# Minibinder design against the Propionispira arboris DUF960 domain-containing protein

The target is a DUF960 domain-containing protein from Propionispira arboris.

Target sequence (possibly one domain of the protein): MFTNKRYITCGISSAIPEELQLALWSMIDNFRASTDIEVDYLQIFSLSNQKGKQKIIHRQEEPVYYNEIVVAFIWNPVENAKIFVVDDGEHSTMMLAEEY

Starting binder sequence: QNLIELDYEISFMFTVDLDDEGDDDLYILFRPKKDGKYRALISGDRVRLEFDVDIEYDGDSTKKLYKLFKKYIDKHKDELKKIVKEVKKRNQ

Structure prediction before any mutation:
């Protein structure tokens, strides 16, 4: 899972800064590398502003996985965004949840 | 419908305890360079540091690479703490 070519949608390109995109991809790579939990085709991210810092919640539904971080190097935190990263068997694509 | 292709780049981000203030918002991100070696970014409250890391990706094991970076952090923890302390002092 998530070892194929990586894509983003135009919605992601417009709404999500490149440094934040990289952080989201790195959370998937961390998950793949640091646990024996089966990696599902759908990775879910929730973005919010916590006291001027970027909060990122990463989860999958089955098997259950949950991780959250707060990152200070994002100058203008993205608020109230939900992002999916989907592996369809040929490509991995980062998209806004409303694009799914 | 229109997708933007990315170069596939394995990168890792770790929460690190590199200051004695007990604040967990320091992160180290390892991202590859064009030459196959890595660059580290330490980021957090009043801290932004970048430096090259002499670790190469051998192409076939994400778990092996993750362990190399974790070992790098453990090995250099005291040195990194000193650097972070100096940077925080300069950025007051």
């Amino acid at each position: 899972m998530f070892t194929n070519k990586r894509y983003i949608t135009c919605g992601i390109s417009s709404a999500i800064p490149e440094e934040l995109q990289l952080a989201l991809w790195s959370m998937i790579d961390n998950f793949r590398a640091s646990t024996d939990i089966e990696v599902d085709y759908l990775q879910i991210f929730s973005l919010s502003n916590q006291k001027g810092k970027q909060k990122i919640i990463h989860r999958q539904e089955e098997p259950v996985y949950y991780n959250e971080i707060v990152v200070a190097f994002i100058w203008n935190p993205v608020e109230n965004a939900k992002i999916f990263v989907v592996d369809d068997g040929e490509h991995s694509t980062m998209m806004l949840a409303e694009e799914y | 419908q229109n997708l933007i292709e990315l170069d596939y780049e394995i990168s890792f981000m770790f929460t690190v305890d590199l200051d004695d203030e007990g604040d967990d918002d320091l992160y180290i991100l390892f991202r590859p360079k064009k030459d196959g070696k890595y660059r580290a970014l330490i980021s957090g409250d009043r801290v932004r540091l970048e430096f090259d890391v002499d670790i190469e990706y051998d192409g076939d094991s994400t778990k092996k690479l993750y362990k190399l970076f974790k070992k790098y952090i453990d090995k250099h923890k005291d040195e990194l703490k000193k650097i972070v302390k100096e940077v925080k002092k300069r950025n007051q």

All structures and binding effects described here come from computational prediction, not from measurement.

## 1. Phe12→Asn

The first variant makes the change Phe12→Asn in the binder's second strand, where the phenyl ring rests against target Asp29 and Ala33. Predicted affinity decreases sharply, and the binder can no longer be placed on the target with confidence. A small polar amide is probably a poor substitute for a ring that covers this stretch of target helix. The starting design remains the running best.

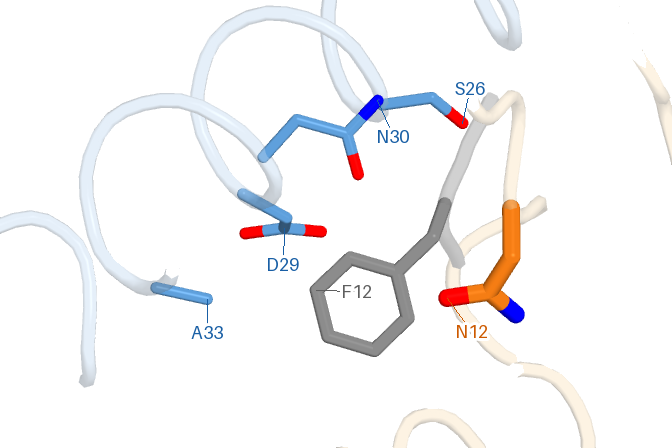
Binder change Phe12→Asn near target Ser26, Asp29, Asn30 and Ala33, with the old side chain in gray, the new one in orange and target residues in blue. In every panel, a dashed line is a polar contact in that particular model; the text goes by what most predictions agree on, which may be fewer bonds.

## 2. Glu9→Asn

Binder Glu9, also in the second strand, only grazes target Arg6 and Asp29. With Glu9→Asn, predicted affinity increases. The asparagine hydrogen-bonds to target Arg6 through both its backbone and its side chain, and binder Thr62 gains contact with target Arg32. The shorter, neutral residue seems to sit better against the arginine. This variant becomes the running best.

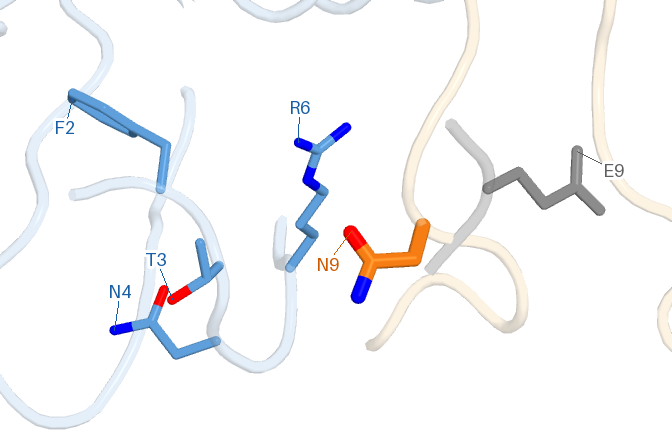
Binder change Glu9→Asn beside target Phe2, Thr3, Asn4 and Arg6.

## 3. Glu5→Ile, Leu29→Val and Arg48→Asn

Three binder strands change together. Glu5 lies against target Lys5 and Tyr7 and forms a salt bridge with the lysine, Leu29 touches target Leu22, and Arg48 pairs with target Glu19. The result is a large decrease in predicted affinity.

Binder Ile5 and Val29 keep the packing partners of their predecessors, but both salt bridges disappear and Asn48 has no lasting contact. The lost charge pairs and the smaller side chain at 29 are all plausible causes, and this variant cannot separate them.

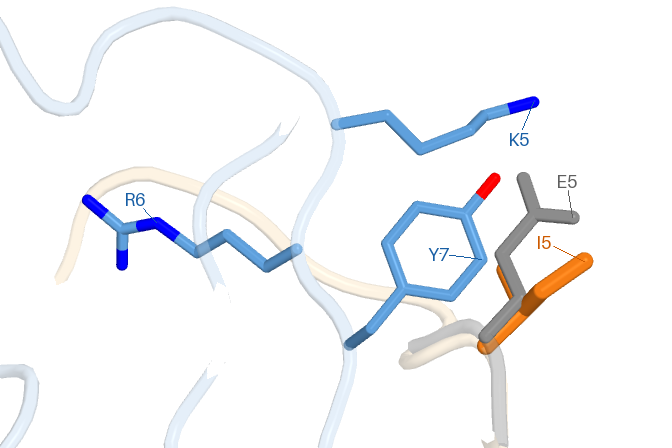
Binder change Glu5→Ile with target Lys5, Arg6 and Tyr7.

## 4. Asp58→Glu

Asp58→Glu lengthens an acidic side chain in a binder loop that makes no regular contact with the target at this position. Predicted affinity is essentially unchanged. The glutamate also stays clear of the target, which likely explains the tolerance. Binder Tyr8 picks up target Trp25 without evident benefit, and the running best keeps Asp58.

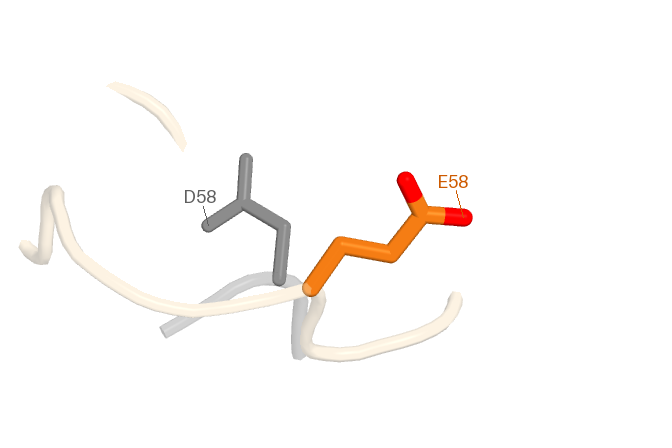
Binder change Asp58→Glu, with no target residue close enough to be drawn.

## 5. Tyr8→Arg

Binder Tyr8 sits in the loop between the first two strands and leans on target Leu22. Predicted affinity decreases with Tyr8→Arg. The arginine finds no stable partner, and a new contact between binder Met13 and target Ile69 does not compensate. A flexible, charged side chain probably suits this nonpolar surface less well than a ring does.

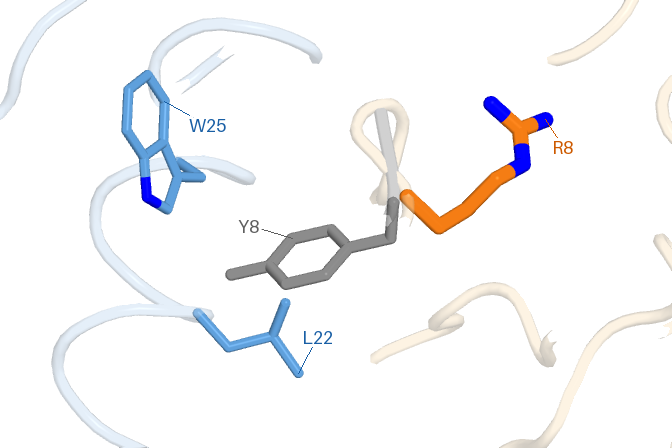
Binder change Tyr8→Arg near target Leu22 and Trp25.

## 6. Tyr8→Phe

At the same binder position, Tyr8→Phe removes only the hydroxyl from the ring that touches target Leu22. Predicted affinity holds steady. The phenylalanine packs against both Leu22 and Trp25 of the target. Together with the arginine variant, this suggests that the ring matters and the hydroxyl adds little. Tyr8 stays in the running best.

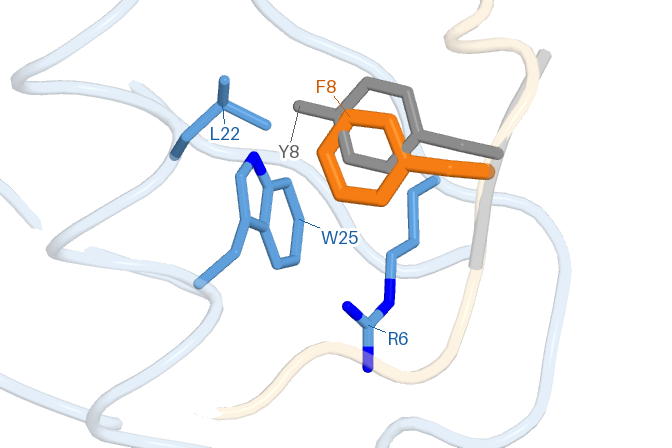
Binder change Tyr8→Phe with target Arg6, Leu22 and Trp25.

## 7. Ser11→His

Binder Ser11, in the second strand, hydrogen-bonds through its backbone to target Asp29. Ser11→His brings a steep decrease in predicted affinity.

The histidine keeps that bond, adds others to the backbone of target Leu22 and Ser26, and presses on target Trp25 and Ser26. The added contacts do not account for the loss. One possibility is that the ring is too bulky for a spot so close to the target helix.

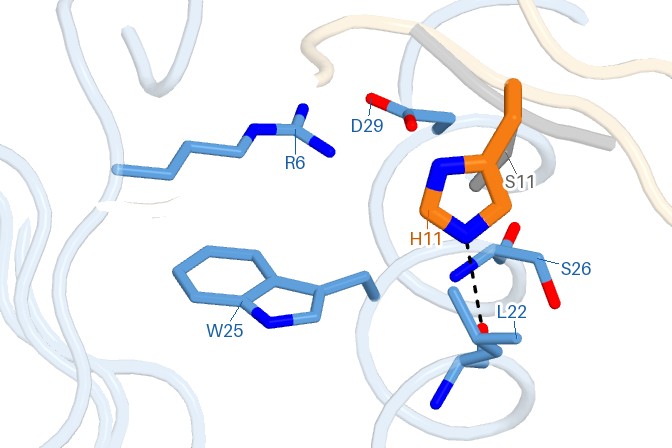
Binder change Ser11→His among target Arg6, Leu22, Trp25, Ser26 and Asp29.

## 8. Asn9→Asp

Asn9→Asp swaps an amide for a carboxylate of similar size, at the binder position whose backbone and side chain both bond to target Arg6. Predicted affinity decreases. Although an acid might seem a natural partner for arginine, the aspartate merely brushes it. Losing both hydrogen bonds is the likely cost, and Asn9 is retained.

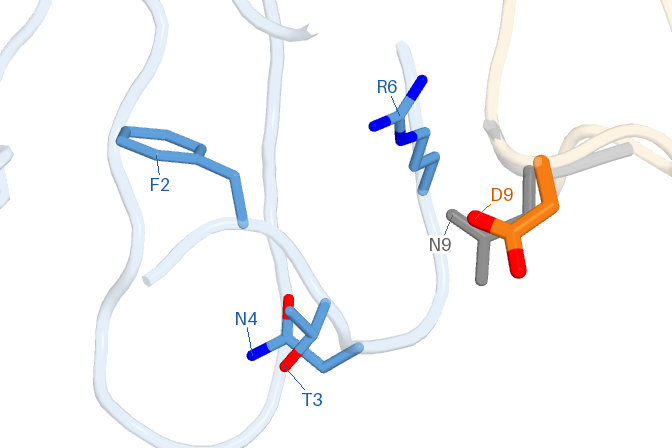
Binder change Asn9→Asp beside target Phe2, Thr3, Asn4 and Arg6.

## 9. Leu41→Gln

In the binder's fourth strand, Leu41 makes only faint contact with target Glu19. Leu41→Gln leaves predicted affinity about where it was. The glutamine is just as loosely engaged, while binder Tyr8 again reaches target Trp25. Position 41 appears too peripheral for polarity to matter much, and the change is not carried forward.

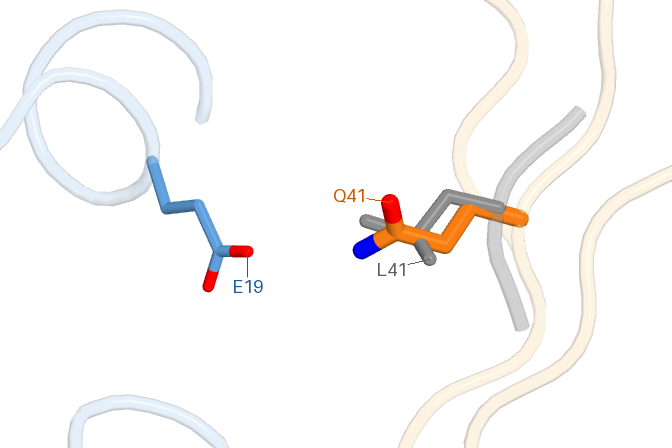
Binder change Leu41→Gln near target Glu19.

## 10. Leu41→Glu

Leu41→Glu puts an acid in place of the same binder leucine, at the fringe of target Glu19. Predicted affinity shows no real change. Two negative charges now lie close together, but they may have room to turn toward solvent and avoid a penalty. The running best keeps Leu41.

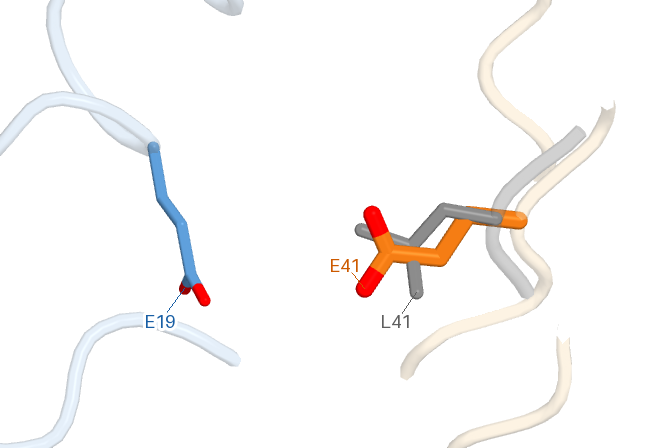
Binder change Leu41→Glu near target Glu19.

## 11. Asn9→Asp, Ser11→Val and Lys63→Glu

Binder Asn9 bonds to target Arg6, and the backbone of binder Ser11 bonds to target Asp29. Lys63, on the binder's helix, touches target Ala33, hydrogen-bonds to the backbone of target Thr35 and forms a salt bridge with target Asp36. When all three change, predicted affinity decreases.

Binder Asp9 keeps only its backbone bond, while Val11 keeps its own and adds packing on target Leu22 and Ser26. Binder Glu63 loses both polar links and scarcely reaches Ala33. A salt bridge appears elsewhere, between binder Asp23 and target Lys53. Since Asn9→Asp alone causes a decrease in this same design, the effects of the other two changes remain uncertain.

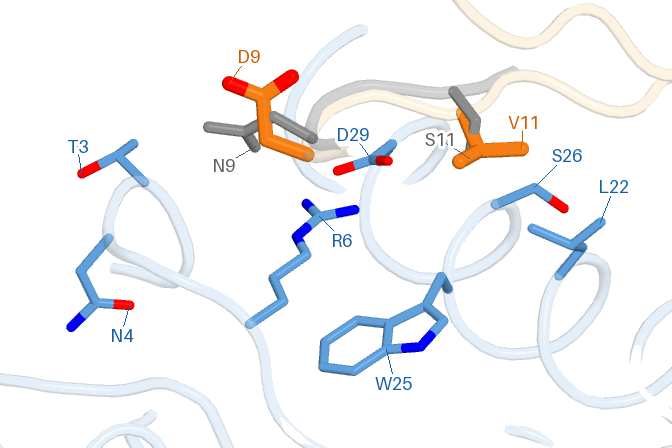
Binder changes Ser11→Val and Asn9→Asp with target Thr3, Asn4, Arg6, Leu22, Trp25, Ser26 and Asp29.

## 12. Leu29→Phe

Leu29, in the binder's third strand, contacts only target Leu22. With Leu29→Phe, predicted affinity increases substantially.

The ring spans target Leu22, Ala23, Ser26 and Phe73, apparently filling a largely nonpolar space between helix and loop that leucine leaves open. Binder Tyr8 gains target Trp25, and binder Met13 gains target Ser26 and Ile69. The increase comes despite the loss of the binder's Glu5 salt bridge and of contacts from its Phe12 to target Asn30 and its Thr62 to target Arg32. This variant is the new running best.

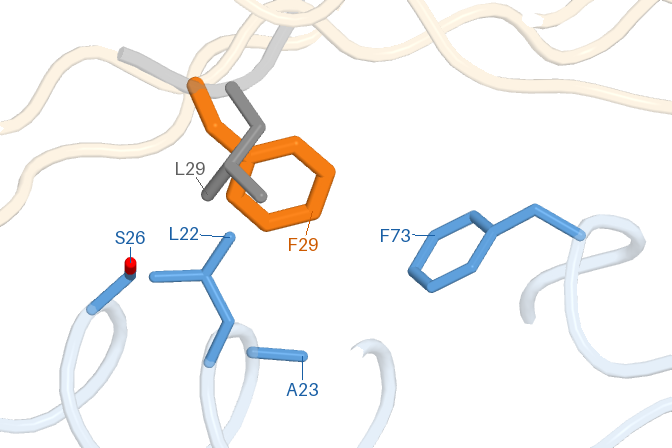
Binder change Leu29→Phe with target Leu22, Ala23, Ser26 and Phe73.

## 13. Ser43→Val

Binder Ser43, in the fourth strand, lies against target Phe73. Predicted affinity is much the same after Ser43→Val. The valine touches the same ring and reaches nothing new, so its extra nonpolar surface seems to go unused. Ser43 is kept.

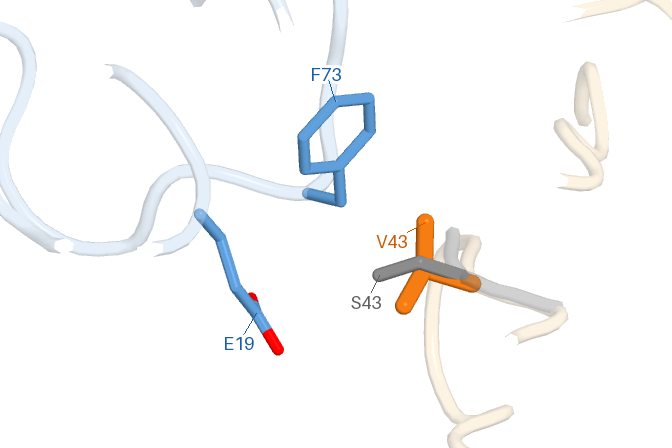
Binder change Ser43→Val near target Glu19 and Phe73.

## 14. Asn9→Asp

Asn9→Asp returns, now in the design carrying Phe29, where binder Asn9 bonds to target Arg6 through its backbone alone. This time predicted affinity is about level. The aspartate preserves that bond. The earlier penalty probably reflects hydrogen bonds lost in that setting, whereas here none is given up. The running best retains Asn9.

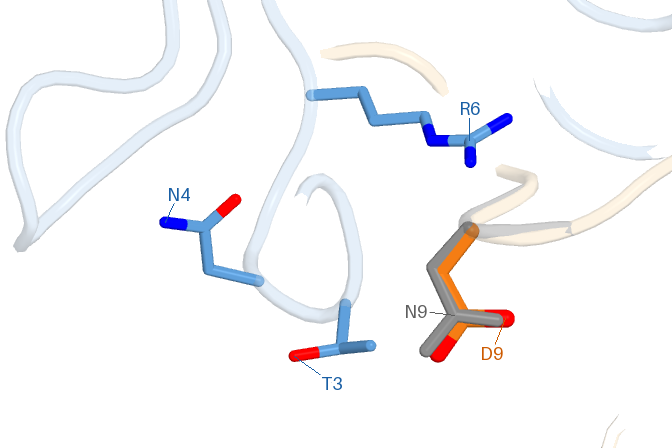
Binder change Asn9→Asp beside target Thr3, Asn4 and Arg6.

## 15. Ile10→His, Pro32→Lys and Asp45→Glu

Binder Ile10, in the second strand, packs against target Asp29. Pro32, in the third strand, has no consistent target contact, and loop residue Asp45 only skims target Ala72. Changing the three together increases predicted affinity.

None of the new residues engages firmly. His10 lightly touches target Arg6, Asp29 and Arg32, Lys32 stays off the target, and Glu45 skims target Ala72 and Phe73. Elsewhere, binder Ser11 gains a hydrogen bond to the backbone of target Ser26, binder Arg31 meets target Leu22, and binder Thr62 regains target Arg32. Binder Leu3, Phe12 and Phe29 lose target Thr93, Ala33 and Ser26, respectively. The benefit may be indirect and cannot be assigned to one change. All three enter the running best.

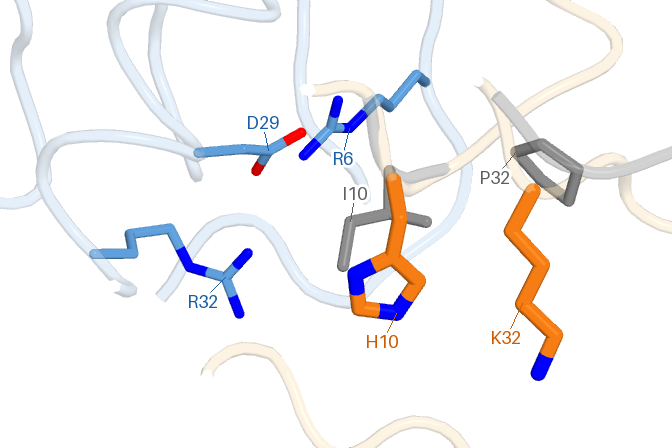
Binder changes Ile10→His and Pro32→Lys with target Arg6, Asp29 and Arg32.

## 16. His10→Pro, Phe29→Leu and Arg48→Ser

In the running best, binder His10 lightly touches target Arg6, Asp29 and Arg32, binder Phe29 covers target Leu22, Ala23 and Phe73, and binder Arg48 pairs with target Glu19. Replacing all three produces a large decrease in predicted affinity.

Leu29 reaches only target Leu22, Ser48 loses the salt bridge, and Pro10 makes little contact. Binder Tyr8 shifts from target Leu22 and Trp25 to Arg6, and binder Asn9 loses its backbone bond, although the binder's Glu5 salt bridge returns. Given the effect of Leu29→Phe alone, its reversal probably contributes. The missing arginine and a proline within a strand may add to the loss.

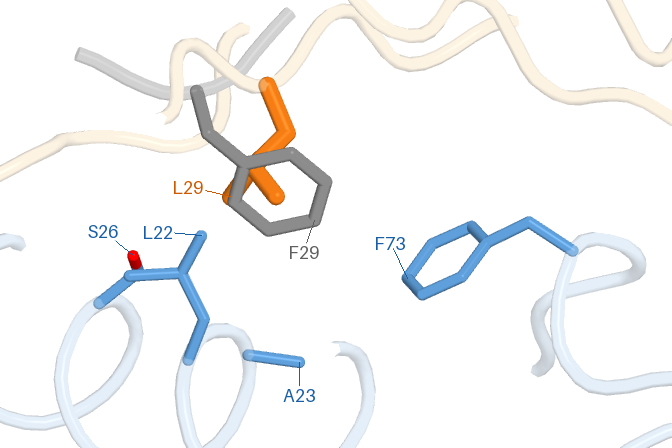
Binder change Phe29→Leu with target Leu22, Ala23, Ser26 and Phe73.

## 17. Ser11→His

Ser11→His is tried in the current running best, where binder Ser11 hydrogen-bonds to both the side chain and backbone of target Ser26, besides its backbone bond to target Asp29. Predicted affinity again decreases steeply.

The histidine keeps the Asp29 bond, adds one to target Arg6 and packs on target Leu22, Trp25 and Ser26, but both bonds to Ser26 are gone. Binder Tyr8 loses target Leu22 and Trp25, and binder Arg31 loses Leu22. Despite a few contacts gained elsewhere, crowding is a plausible explanation for both histidine variants.

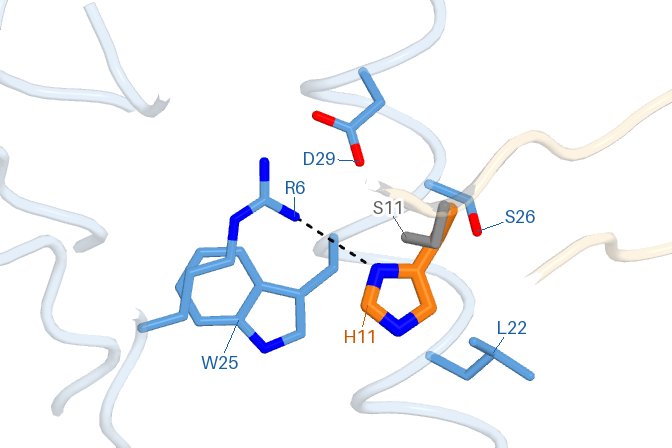
Binder change Ser11→His among target Arg6, Leu22, Trp25, Ser26 and Asp29.

## 18. Leu6→Trp

Binder Leu6, just after the first strand, pairs its backbone with that of target Arg6 and nestles against target Arg6, Ile8 and Trp25. Leu6→Trp causes a marked decrease in predicted affinity.

The backbone bond and the Arg6 and Trp25 contacts survive, but the indole leaves Ile8 and extends to target Glu18, Gln21 and Leu22. Binder Tyr8 loses target Leu22 and Trp25, and binder Ser11 loses its bond to the backbone of target Ser26. Tryptophan appears too large here, displacing its neighbours at a cost that new contacts elsewhere do not repay.

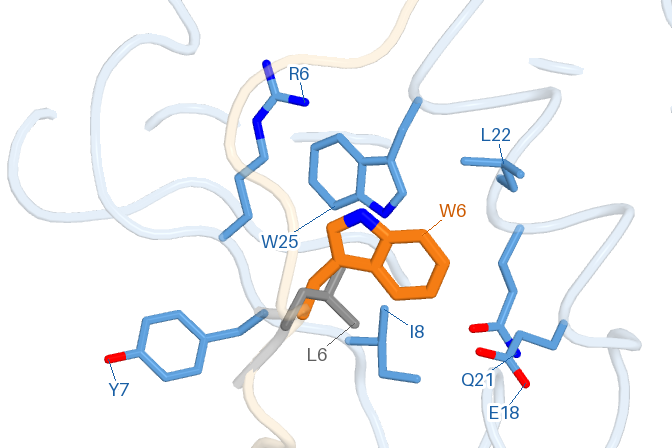
Binder change Leu6→Trp with target Arg6, Tyr7, Ile8, Glu18, Gln21, Leu22 and Trp25.

## 19. Glu45→Leu

Binder loop residue Glu45 has only glancing contact with target Ala72 and Phe73. With Glu45→Leu, predicted affinity hardly moves. The leucine packs against target Trp75 instead, but this contact at the rim seems to add little, and Glu45 stays.

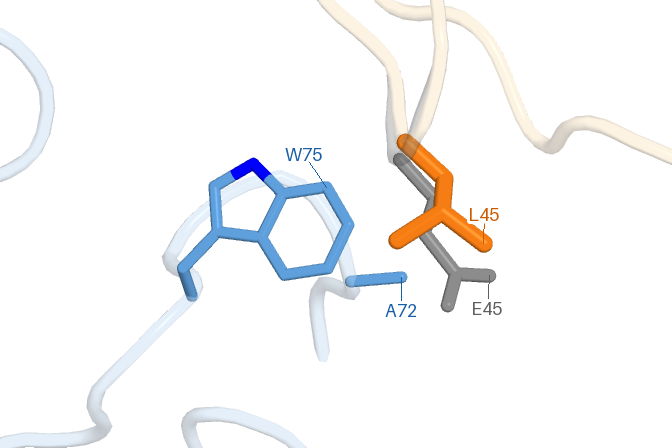
Binder change Glu45→Leu near target Ala72 and Trp75.

## The final design

The best design overall is variant 15, which carries Glu9→Asn, Ile10→His, Leu29→Phe, Pro32→Lys and Asp45→Glu. Its predicted affinity is far higher than that of the starting design, and its interface is modelled with confidence.

Final binder sequence: QNLIELDYNHSFMFTVDLDDEGDDDLYIFFRKKKDGKYRALISGERVRLEFDVDIEYDGDSTKKLYKLFKKYIDKHKDELKKIVKEVKKRNQ

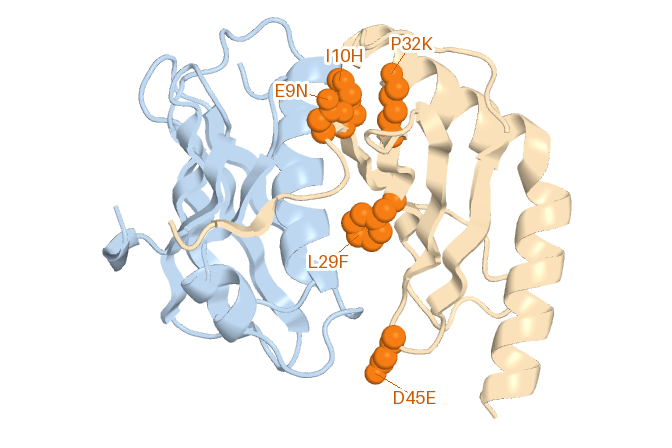
The whole final complex, with the target in pale blue, the binder in pale orange and side chains that differ from the start as orange spheres.

## What this target wants from a binder

The predictions favor well-fitted side chains along the target helix from Leu22 to Ala33. The clearest gain comes from phenylalanine at binder position 29, bridging target Leu22, Ala23 and Phe73. They also favor rings at binder position 12, over target Asp29, and position 8, over target Leu22 and Trp25, where tyrosine and phenylalanine serve equally. Binder position 6 suits leucine, position 11 a small serine that bonds to target Ser26, and position 9 an asparagine next to target Arg6, though aspartate matches it once Phe29 is present.

The modelled interface also includes backbone pairing of binder Ile4 and Leu6 with target Ile8 and Arg6, and packing by binder Met13, Tyr27, Thr62 and Tyr66. Salt bridges join binder Arg48 to target Glu19 and binder Lys63 to target Asp36. Both look worth keeping, although neither residue is changed on its own. Binder positions 41, 43, 45 and 58 tolerate the substitutions tried.

The predictions argue against replacing the binder's rings at 8 and 12 with polar side chains, and against bulky rings at 6 and 11, where touching more of the target goes with much weaker predicted binding.